# A minibinder against a putative CheA kinase from Trichlorobacter

A phenylalanine sits just after a short loop in the target, where two helices of the starting binder meet it from either side. Near it lie a tyrosine, a hydrophobic groove and a charged rim. The target is a putative CheA signal transduction histidine kinase from Trichlorobacter, possibly a single domain of it, and the binder has 76 residues. All structures and binding outcomes here are computed by a prediction model, not measured in a laboratory.

Target sequence: MDKAAVLDQDYLRVNYHQAGFSYLLPEILALFRRQAAIYLQSIEQHLMQANLHELALEAHTLKGAAGSVGAAALAQIAQHLEETVPDSDIAAVTLLVDSLREITDRTDAAITAELARLAAETDDTLDHI

Starting binder sequence: MTRKERLIQGLREQIAYVDAAAGRGELSKPGEVRLLQENLDIALAKALAATTEAQLDWLEFILQVIIEKTERLRIN

Structure prediction before any mutation:
Amino acid sequence: MDKAAVLDQDYLRVNYHQAGFSYLLPEILALFRRQAAIYLQSIEQHLMQANLHELALEAHTLKGAAGSVGAAALAQIAQHLEETVPDSDIAAVTLLVDSLREITDRTDAAITAELARLAAETDDTLDHI
Amino acid sequence: MTRKERLIQGLREQIAYVDAAAGRGELSKPGEVRLLQENLDIALAKALAATTEAQLDWLEFILQVIIEKTERLRIN
């Protein structure tokens, strides 16, 4: 279950740095962490209300957002959650939502570390005259 | 308008907005403004070539970030 990277550094290198979006990456990661928190809260509320269809829709959206920033572990758990809802197994969905919270916390910590690294690199780049 | 066409229009509008604001001296940090303009050009080129929903999702996310970054560069 934990085979996927929490924040895939090769993905960021290829899809942001090499693509020319290094300048935007800090704000991209900041936006994603805000969105992930909102999706997690919404998913937990839908679980409490047994609104599993809406929960699956939110999981699908979270999977796409996580994939866009290389948050592979989060995308993987969101996919498992989306795939499990049709079975109508509330116990299984609950376990996956617990895992989603744990993985979201680890992803947030990885983003904090990445933002610190990018801030150091940005200072060198923008201060160079 | 299609989703793709709305994205392209949004990118073109943001390019024009940044160009005009920079020309009037309303944006701080000229080095960052230049980088933002370059990123807008890259995003527009990718939007014109986009063929999948995943590409559109990603570029809409990029545009949202560019809009927020532009507002943070405005001179108080």
């Amino acid at each position: 279950m934990d085979k996927a990277a929490v924040l895939d550094q090769d993905y960021l290198r290829v899809n942001y740095h090499q693509a020319g979006f290094s300048y935007l990456l800090p704000e991209i990661l900041a936006l994603f962490r805000r969105q992930a928190a909102i999706y997690l809260q919404s998913i937990e509320q839908h679980l409490m209300q047994a609104n599993l269809h809406e929960l699956a829709l939110e999981a699908h959206t979270l999977k796409g957002a996580a994939g866009s920033v290389g948050a592979a572990a989060l995308a993987q758990i969101a996919q498992h959650l989306e795939e499990t809802v049709p079975d109508s197994d509330i116990a299984a969905v609950t376990l996956l939502v617990d895992s989603l919270r744990e993985i979201t916390d680890r992803t947030d910590a990885a983003i904090t570390a990445e933002l610190a690294r990018l801030a150091a690199e940005t200072d060198d780049t923008l201060d160079h005259i | 308008m299609t989703r793709k066409e709305r994205l392209i229009q949004g990118l073109r509008e943001q390019i024009a907005y940044v160009d005009a604001a920079a020309g009037r001296g309303e944006l701080s940090k000229p080095g960052e403004v230049r980088l933002l303009q370059e990123n807008l050009d890259i995003a527009l080129a990718k939007a014109l070539a986009a063929t999948t929903e995943a590409q559109l999702d990603w570029l809409e996310f990029i545009l949202q970030v560019i809009i927020e970054k532009t507002e943070r560069l405005r001179i108080n």

The phenylalanine is target Phe21. Binder helix 2 runs past it and target Tyr23, while helix 3 covers the groove formed by target Ile28, Leu31, Phe32 and Val69 and reaches the charged Glu27 and Arg34. Every edited residue belongs to the binder. Each design is built on the baseline, the best sequence so far, and compared with it.

## The phenylalanine and its surroundings

Design 1 changes Ala43 to Gln and Phe61 to Lys. Ala43 rests on target Phe21, and Phe61 fills the groove. The design ranks far worse, and the model cannot place it on the target with confidence. There are no reliable contacts to interpret, but burying a charged lysine among hydrocarbons is probably costly, and glutamine may crowd the phenylalanine.

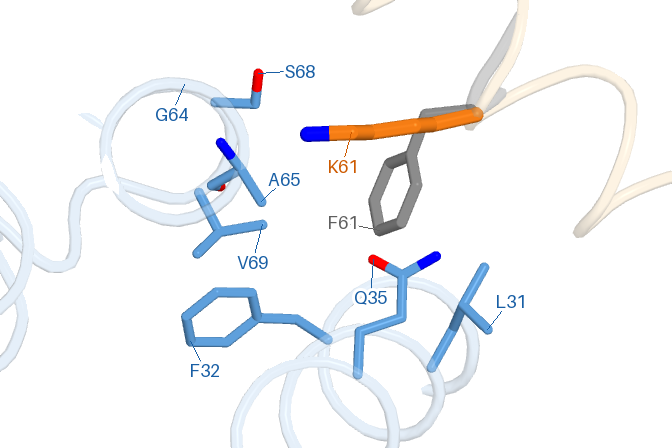
Phe61 to Lys, laid onto the earlier design's pose near target Leu31, Phe32 and Val69, with the old side chain gray, the new one orange and target residues blue. Dashes in these pictures mark polar contacts in a single prediction; the text counts only contacts that most of the models share.

Design 2 changes Lys46 to Trp and Glu68 to Ile. The lysine lies against target Phe21, and the glutamate forms a salt bridge with target Arg34. The result is a large predicted loss. Trp46 touches target Ala19 and Phe21, and Ile68 meets target Leu31, but the salt bridge is gone and binder Glu32 lets go of target Tyr23. The added hydrophobic contact apparently fails to repay the lost polar interactions.

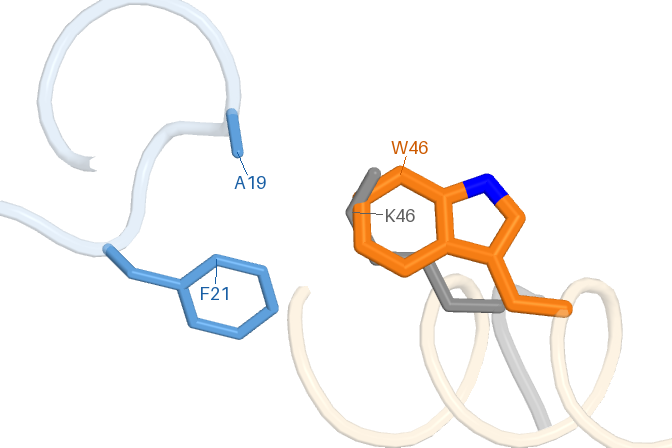
Lys46 to Trp, beside target Ala19 and Phe21.

In design 3, Asn39 becomes Gln and Ala43 becomes Leu. Both touch target Phe21, and Asn39 also contacts target Leu24 and hydrogen bonds to the backbone of Gly20. This design scores below the baseline. The new residues keep the side-chain contacts, but the hydrogen bond disappears, binder Leu36 leaves target Tyr23, and binder Ile42 leaves target Gly20. The longer side chains may push helix 2 outward.

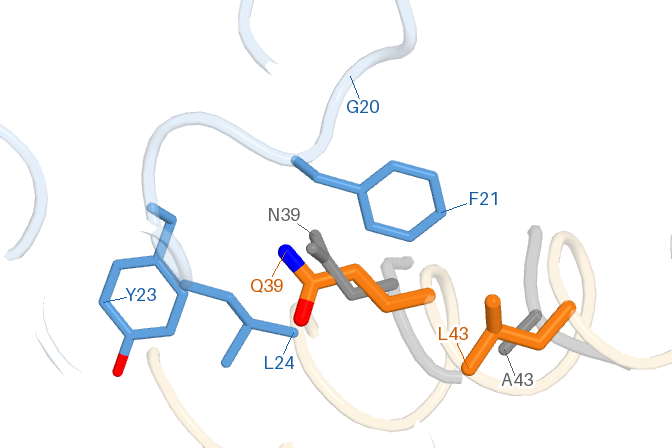
Asn39 to Gln and Ala43 to Leu, with target Gly20, Phe21, Tyr23 and Leu24.

## Helix 2 along target Tyr23 and Leu24

Design 4 edits two leucines that lie against target Tyr23: Leu35 to Ala and Leu36 to Met. It is predicted to bind more weakly. Both replacements still reach the tyrosine, so the contacts alone do not explain the loss, although alanine presumably covers less of the ring.

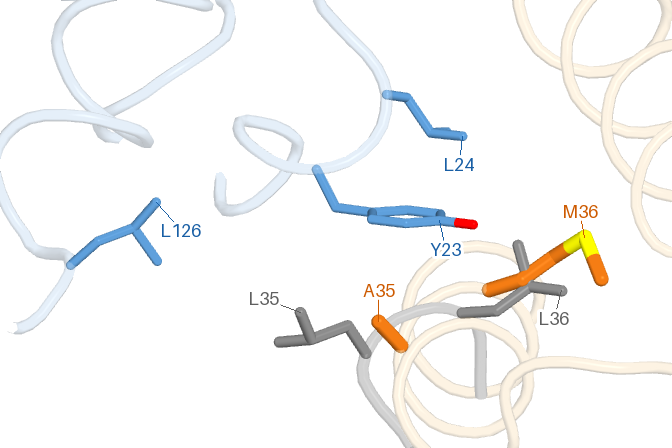
Leu35 to Ala and Leu36 to Met, near target Tyr23, Leu24 and Leu126.

Design 5 introduces Asn39 to Phe and Ile66 to Tyr. Both original residues touch target Leu24, and Asn39 also meets target Gly20 and Phe21. Predicted binding is greatly reduced, and no dependable arrangement of the complex emerges. Two aromatic rings aimed at the same leucine may be more than this space can hold.

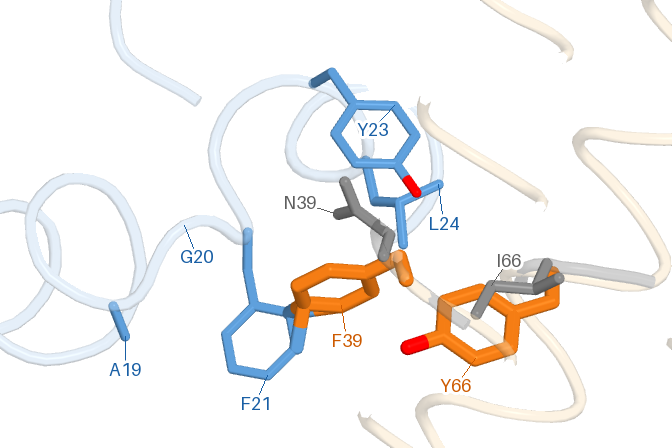
Asn39 to Phe and Ile66 to Tyr, around target Gly20, Phe21 and Leu24.

Design 6 returns to the leucines on target Tyr23, changing Leu35 to Met and Leu36 to Ile. It scores far above the starting design and becomes the baseline, with both edits carried forward. Both residues still contact the tyrosine. Elsewhere, binder Asp57 gains a backbone hydrogen bond with target Ser68, while binder Asn39 loses its bond to target Gly20. A flexible methionine beside a branched isoleucine may fit the ring better and let the binder settle differently, but neither edit can be credited alone.

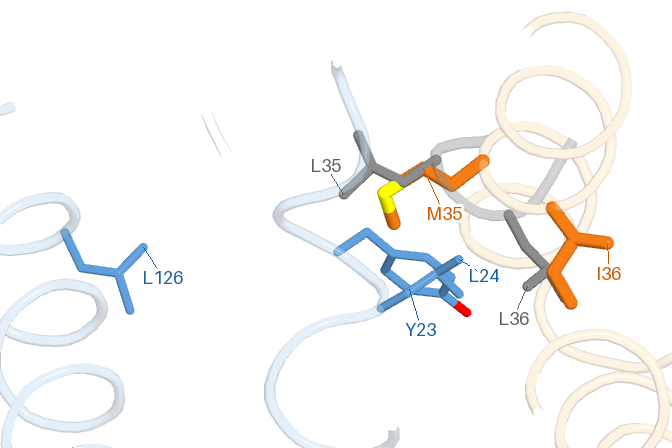
Leu35 to Met and Leu36 to Ile, near target Tyr23, Leu24 and Leu126.

## The groove and the margins of the site

Design 7 combines Lys46 to Gln with Phe61 to Met. Lys46 touches target Phe21, and in this baseline Phe61 spans the groove and extends to target Gln35 and Ser68. The pair gives a predicted loss. Gln46 stays on the phenylalanine and hydrogen bonds to the backbone of target Ala19, but Met61 retains only target Ile28. Binder Asp57 and Trp58 also lose their backbone bonds with target Ser68. In this setting, the groove seems poorly filled.

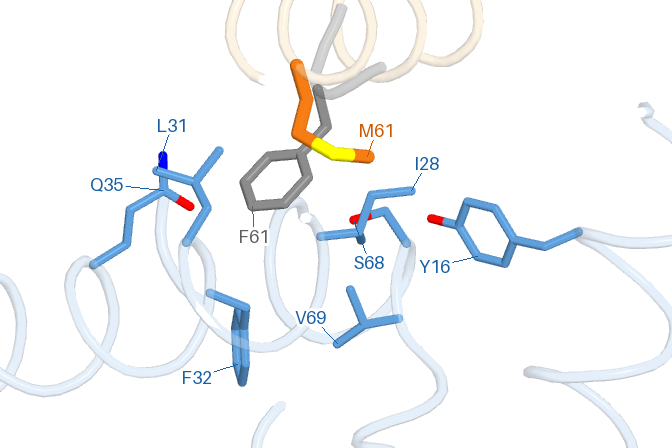
Phe61 to Met, among target Ile28, Leu31, Phe32 and Val69.

Design 8 changes Glu32 to Tyr and Glu53 to Ile. Glu32 lies against target Tyr23 and hydrogen bonds to it, whereas Glu53 has no lasting contact with the target. The design ranks much worse. Tyr32 touches target Tyr23 and Leu126 without the hydrogen bond, and Ile53 remains out of contact. The backbone bonds to target Ser68 vanish, and binder Phe61 parts from target Phe32. Losing the carboxylate at position 32 is a plausible cause, though position 53 could act through the binder's own fold.

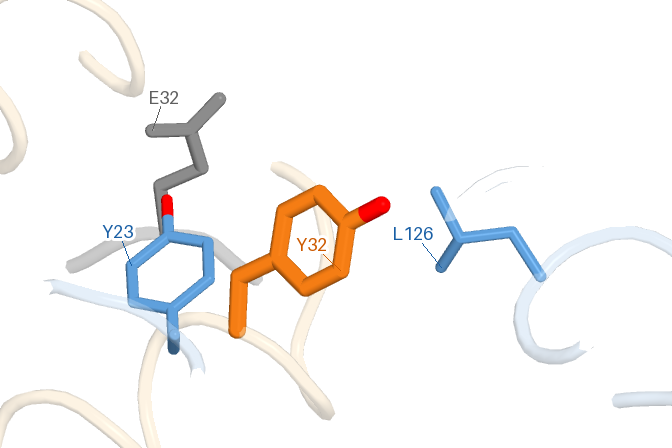
Glu32 to Tyr, with target Tyr23 and Leu126.

Design 9 pairs Glu53 to Ser, away from the interface, with Lys69 to Asn. Lys69 lies along target Tyr23 and Glu27, hydrogen bonding to the first and forming a salt bridge with the second. A large predicted loss follows. Asn69 only grazes target Leu24 and Glu27, and Ser53 makes no steady contact. Binder Asn39 regains its bond to target Gly20, but helix 3 loosens at target Ser68 and Phe32. Asparagine probably lacks both the reach and the charge that this rim favors.

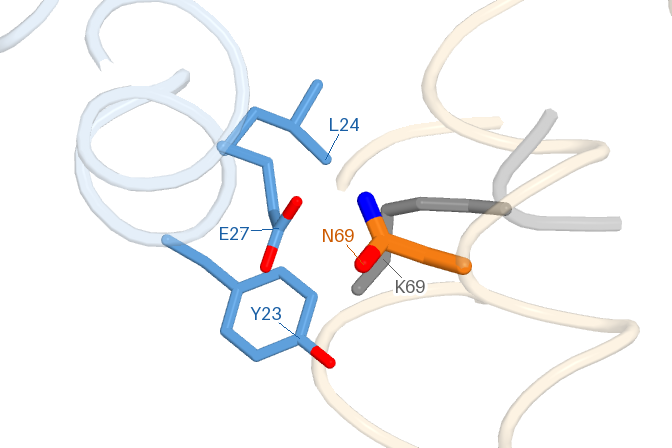
Lys69 to Asn, near target Tyr23, Leu24 and Glu27.

Design 10 reverts Ile36 to Leu and changes Leu48 to Glu. Ile36 contacts target Tyr23, while Leu48 has no steady target partner. It scores below the baseline. Leu36 still meets the tyrosine and Glu48 stays clear of the target, so the contacts offer no explanation. Isoleucine may be the better shape, or the new charge may disturb the binder's own packing.

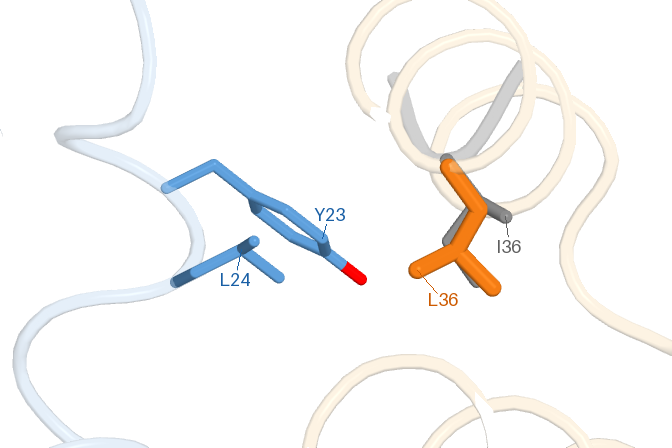
Ile36 to Leu, beside target Tyr23 and Leu24.

In design 11, Glu32, the hydrogen-bond partner of target Tyr23, becomes Leu, and the noncontacting Glu53 becomes Thr. The design is predicted to bind much more weakly. Leu32 abandons the tyrosine for target Asp127, touching it and making a backbone hydrogen bond, while Thr53 finds no partner. The backbone bonds to target Ser68 are lost again. As in design 8, the result suggests that position 32 needs a good hydrogen-bond acceptor, but both designs also alter position 53.

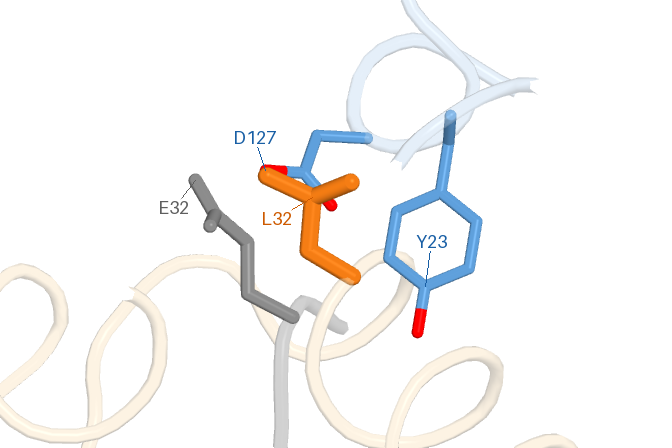
Glu32 to Leu, with target Tyr23 and Asp127.

Design 12 changes Asn39 to Trp and Glu53 to Ser. In this baseline Asn39 touches target Phe21 and Leu24, and Glu53 lies outside the interface. It ranks far worse. Trp39 keeps those contacts, adds target Tyr23 and hydrogen bonds to the backbone of target Gly20, while Ser53 remains unengaged. However, binder Glu32 loses the tyrosine and binder Ile42 loses the glycine. The large ring appears to make its contacts at its neighbors' expense, although the serine may contribute to the loss.

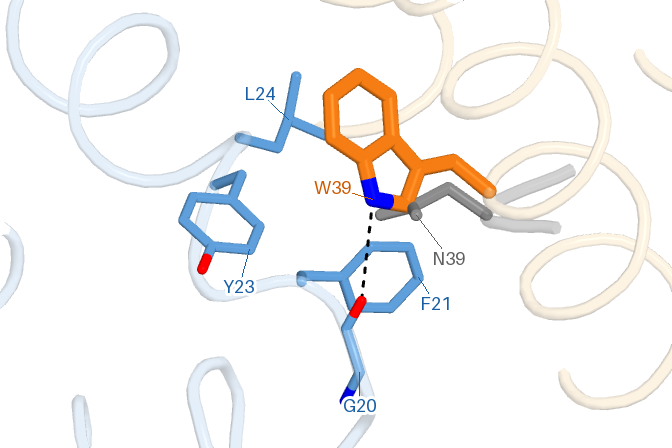
Asn39 to Trp, among target Gly20, Phe21, Tyr23 and Leu24.

## The charged rim and the helix contacts beside it

Design 13 makes two conservative edits, Val65 to Ile and Lys69 to Arg. Val65 sits against target Glu27, Ile28 and Leu31, and Lys69 engages target Tyr23 and Glu27. Predicted binding is sharply reduced. Arg69 preserves the hydrogen bond and salt bridge, and Ile65 keeps target Ile28 and Leu31, but neither packs against Glu27. Binder Glu68 now lies near that like-charged residue, binder Ala43 leaves target Phe21, and the backbone bonds to target Ser68 break. Even modest extra bulk may shift helix 3.

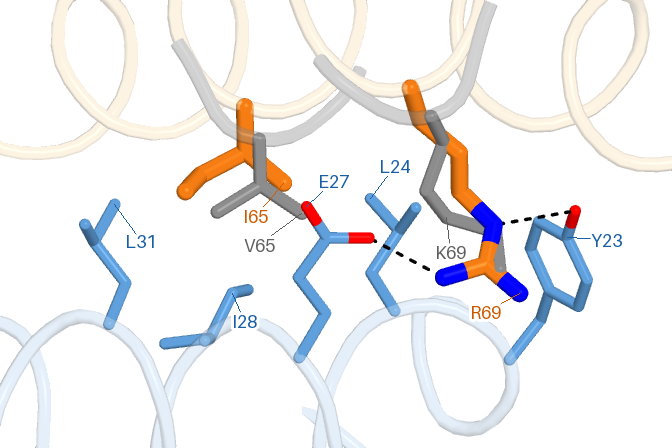
Val65 to Ile and Lys69 to Arg, with target Tyr23, Glu27, Ile28 and Leu31.

Design 14 changes Ala43, which rests on target Phe21, to Asn, and the noncontacting Glu53 to Met. It scores far below the baseline, with no trustworthy placement on the target. Together with designs 1 and 3, this suggests that position 43 has little room, particularly for a polar group. Each of those designs, like this one, carries a second edit.

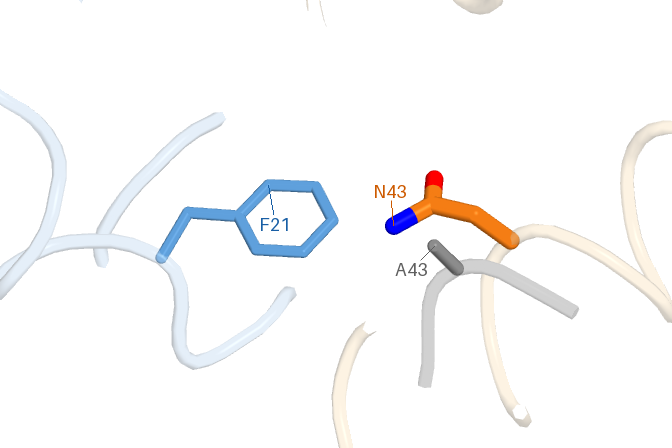
Ala43 to Asn, next to target Phe21.

Design 15 changes Ile36 to Ala and Arg72 to Gln. Ile36 touches target Tyr23, and Arg72 forms a salt bridge with target Glu27 while lying near the like-charged target Arg34. The outcome is a large predicted loss. Neither replacement holds a steady contact, and helix 3 loses contacts with target Ser68. Any relief from charge repulsion seems to be outweighed by giving up the salt bridge and the packing on the tyrosine.

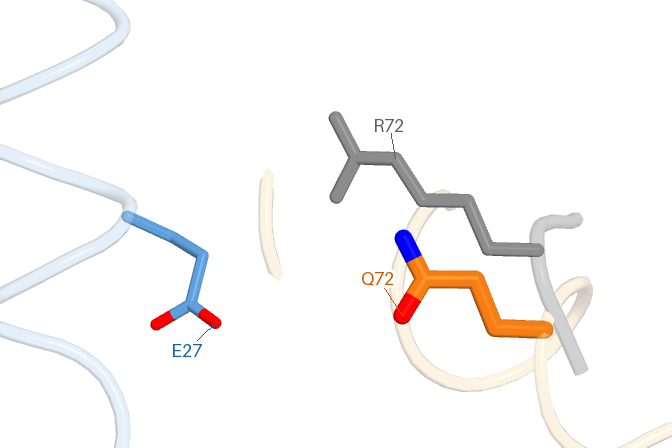
Arg72 to Gln, near target Glu27.

Design 16 edits Asp57 to Leu and Gln64 to Ser. Asp57 makes a backbone hydrogen bond with target Ser68, and Gln64 lies over target Leu31. The design ranks worse. Leu57 is out of contact, Ser64 hardly reaches the leucine, and binder Trp58 separates from target Asn15 and Ser68. Binder Leu59, Ile62 and Val65 pick up hydrophobic contacts, which suggests that helix 3 shifts without finding an equally good seat.

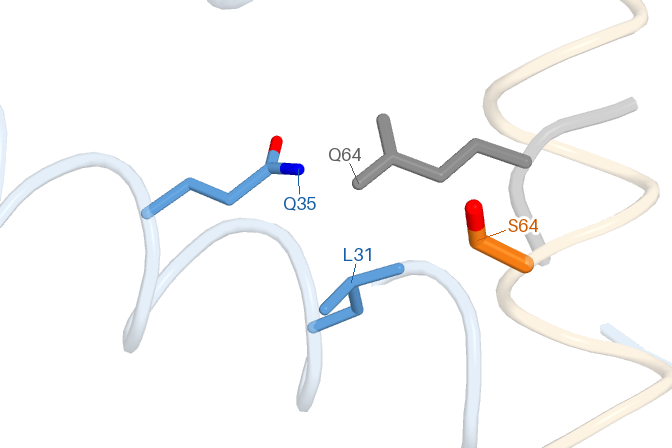
Gln64 to Ser, beside target Leu31 and Gln35.

## The polar edge and the face of helix 2

Design 17 changes Trp58 to Arg and Phe61 to Met. Trp58 contacts target Asn15, Tyr16, Phe21 and Ser68, with a hydrogen bond to Tyr16 and a backbone bond with Ser68, while Phe61 occupies the groove. Predicted binding is improved, and both edits enter the baseline. Arg58 hydrogen bonds to target Tyr11 and Asn15 and lies against Asn15 and Tyr16. Met61 now contacts target Ile28, Phe32, Ala65 and Val69, and the backbone bonds to target Ser68 are given up.

Arginine's long chain and hydrogen-bond donors plausibly suit this polar edge. The same methionine reaches much less of the groove in design 7, so its fit probably depends on its neighbors, and removing the bulky tryptophan may let it settle in. Neither edit is tested alone.

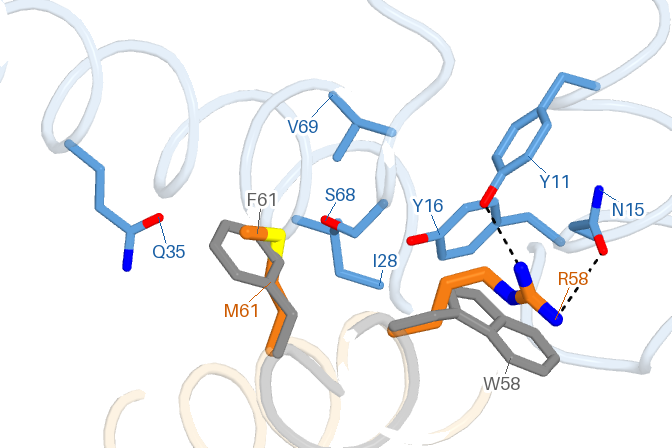
Trp58 to Arg and Phe61 to Met, with target Tyr11, Asn15, Tyr16, Ile28 and Val69.

Design 18 changes binder Arg34, which has no steady target contact, to Asn, and Met35, which rests on target Tyr23, to Ile. Predicted binding is essentially unchanged, and the baseline is kept. Ile35 maintains the tyrosine contact, and Asn34 stays clear of the target. Nearby, binder Asn39 gains a bond to target Gly20 as binder Ile42 moves off it. Position 35 appears to accept more than one sizeable hydrophobic side chain.

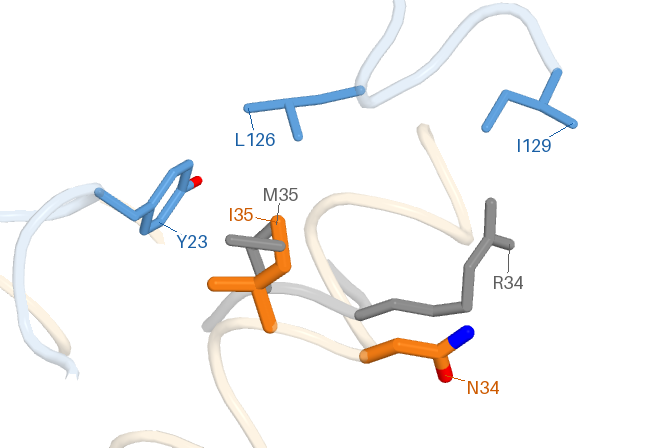
Met35 to Ile and binder Arg34 to Asn, near target Tyr23, Leu126 and Ile129.

Design 19 combines Asn39 to Asp with Lys46 to His. Asn39 touches target Phe21 and Leu24, and Lys46 touches target Ala19 and Phe21. It is predicted to bind more weakly. His46 keeps its contacts and hydrogen bonds to the backbone of target Ala19, but Asp39 loses the phenylalanine, and binder Ile42 leaves target Gly20. A negative charge is probably ill suited to this largely nonpolar spot.

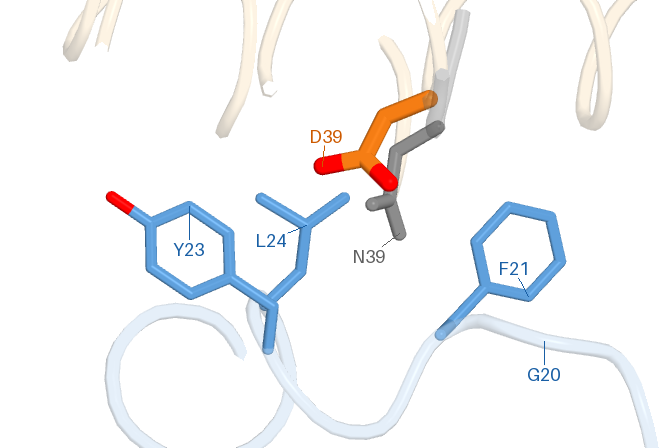
Asn39 to Asp, with target Gly20, Phe21, Tyr23 and Leu24.

## The complete interface

Design 17 is the best overall. It carries Leu35 to Met, Leu36 to Ile, Trp58 to Arg and Phe61 to Met, ranks far better than the starting design, and has a confidently predicted interface.

Final binder sequence: MTRKERLIQGLREQIAYVDAAAGRGELSKPGEVRMIQENLDIALAKALAATTEAQLDRLEMILQVIIEKTERLRIN

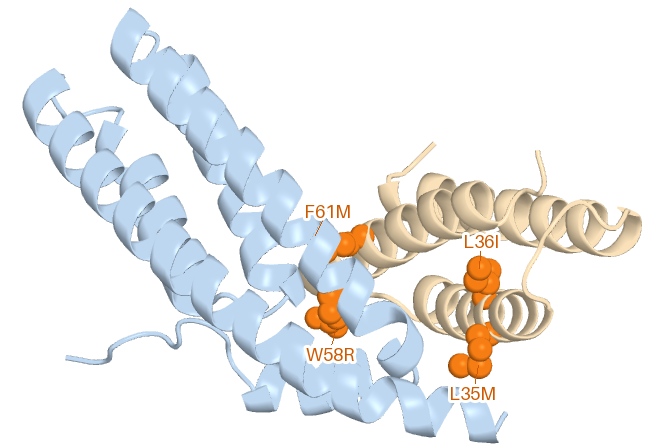
The whole final complex, with the target pale blue, the binder pale orange and the side chains that differ from the start as orange spheres.

Because the edits come in pairs, preferences at single positions remain inferences. Around target Phe21 and Leu24, the predictions favor a close fit from binder Asn39, Ile42, Ala43, Lys46, Ile62 and Ile66, with position 39 compact and neutral and position 43 small. At target Tyr23, they favor a hydrogen bond from binder Glu32 and methionine or isoleucine at position 35. Binder Ile36 belongs to the favored combination, although it is not among the final model's steady contacts.

On helix 3, the predictions favor nonpolar side chains in the groove, namely Val65 and Met61, the latter paired with Arg58 reaching target Tyr11 and Asn15. Binder Gln64 covers target Leu31. At the rim they favor complementary charges, with binder Lys69 and Arg72 facing target Glu27 and binder Glu68 facing target Arg34.

The predictions disfavor added bulk at binder positions 39, 43, 65 and 66, a charge in the groove, and removal of the salt bridges. Binder Glu53 is also safest left alone, since every design that alters it ranks far worse, though always alongside an interface edit. A new hydrogen bond to the backbone of target Ala19 or Gly20 does not by itself bring a predicted gain, and the favored designs keep both helices seated together.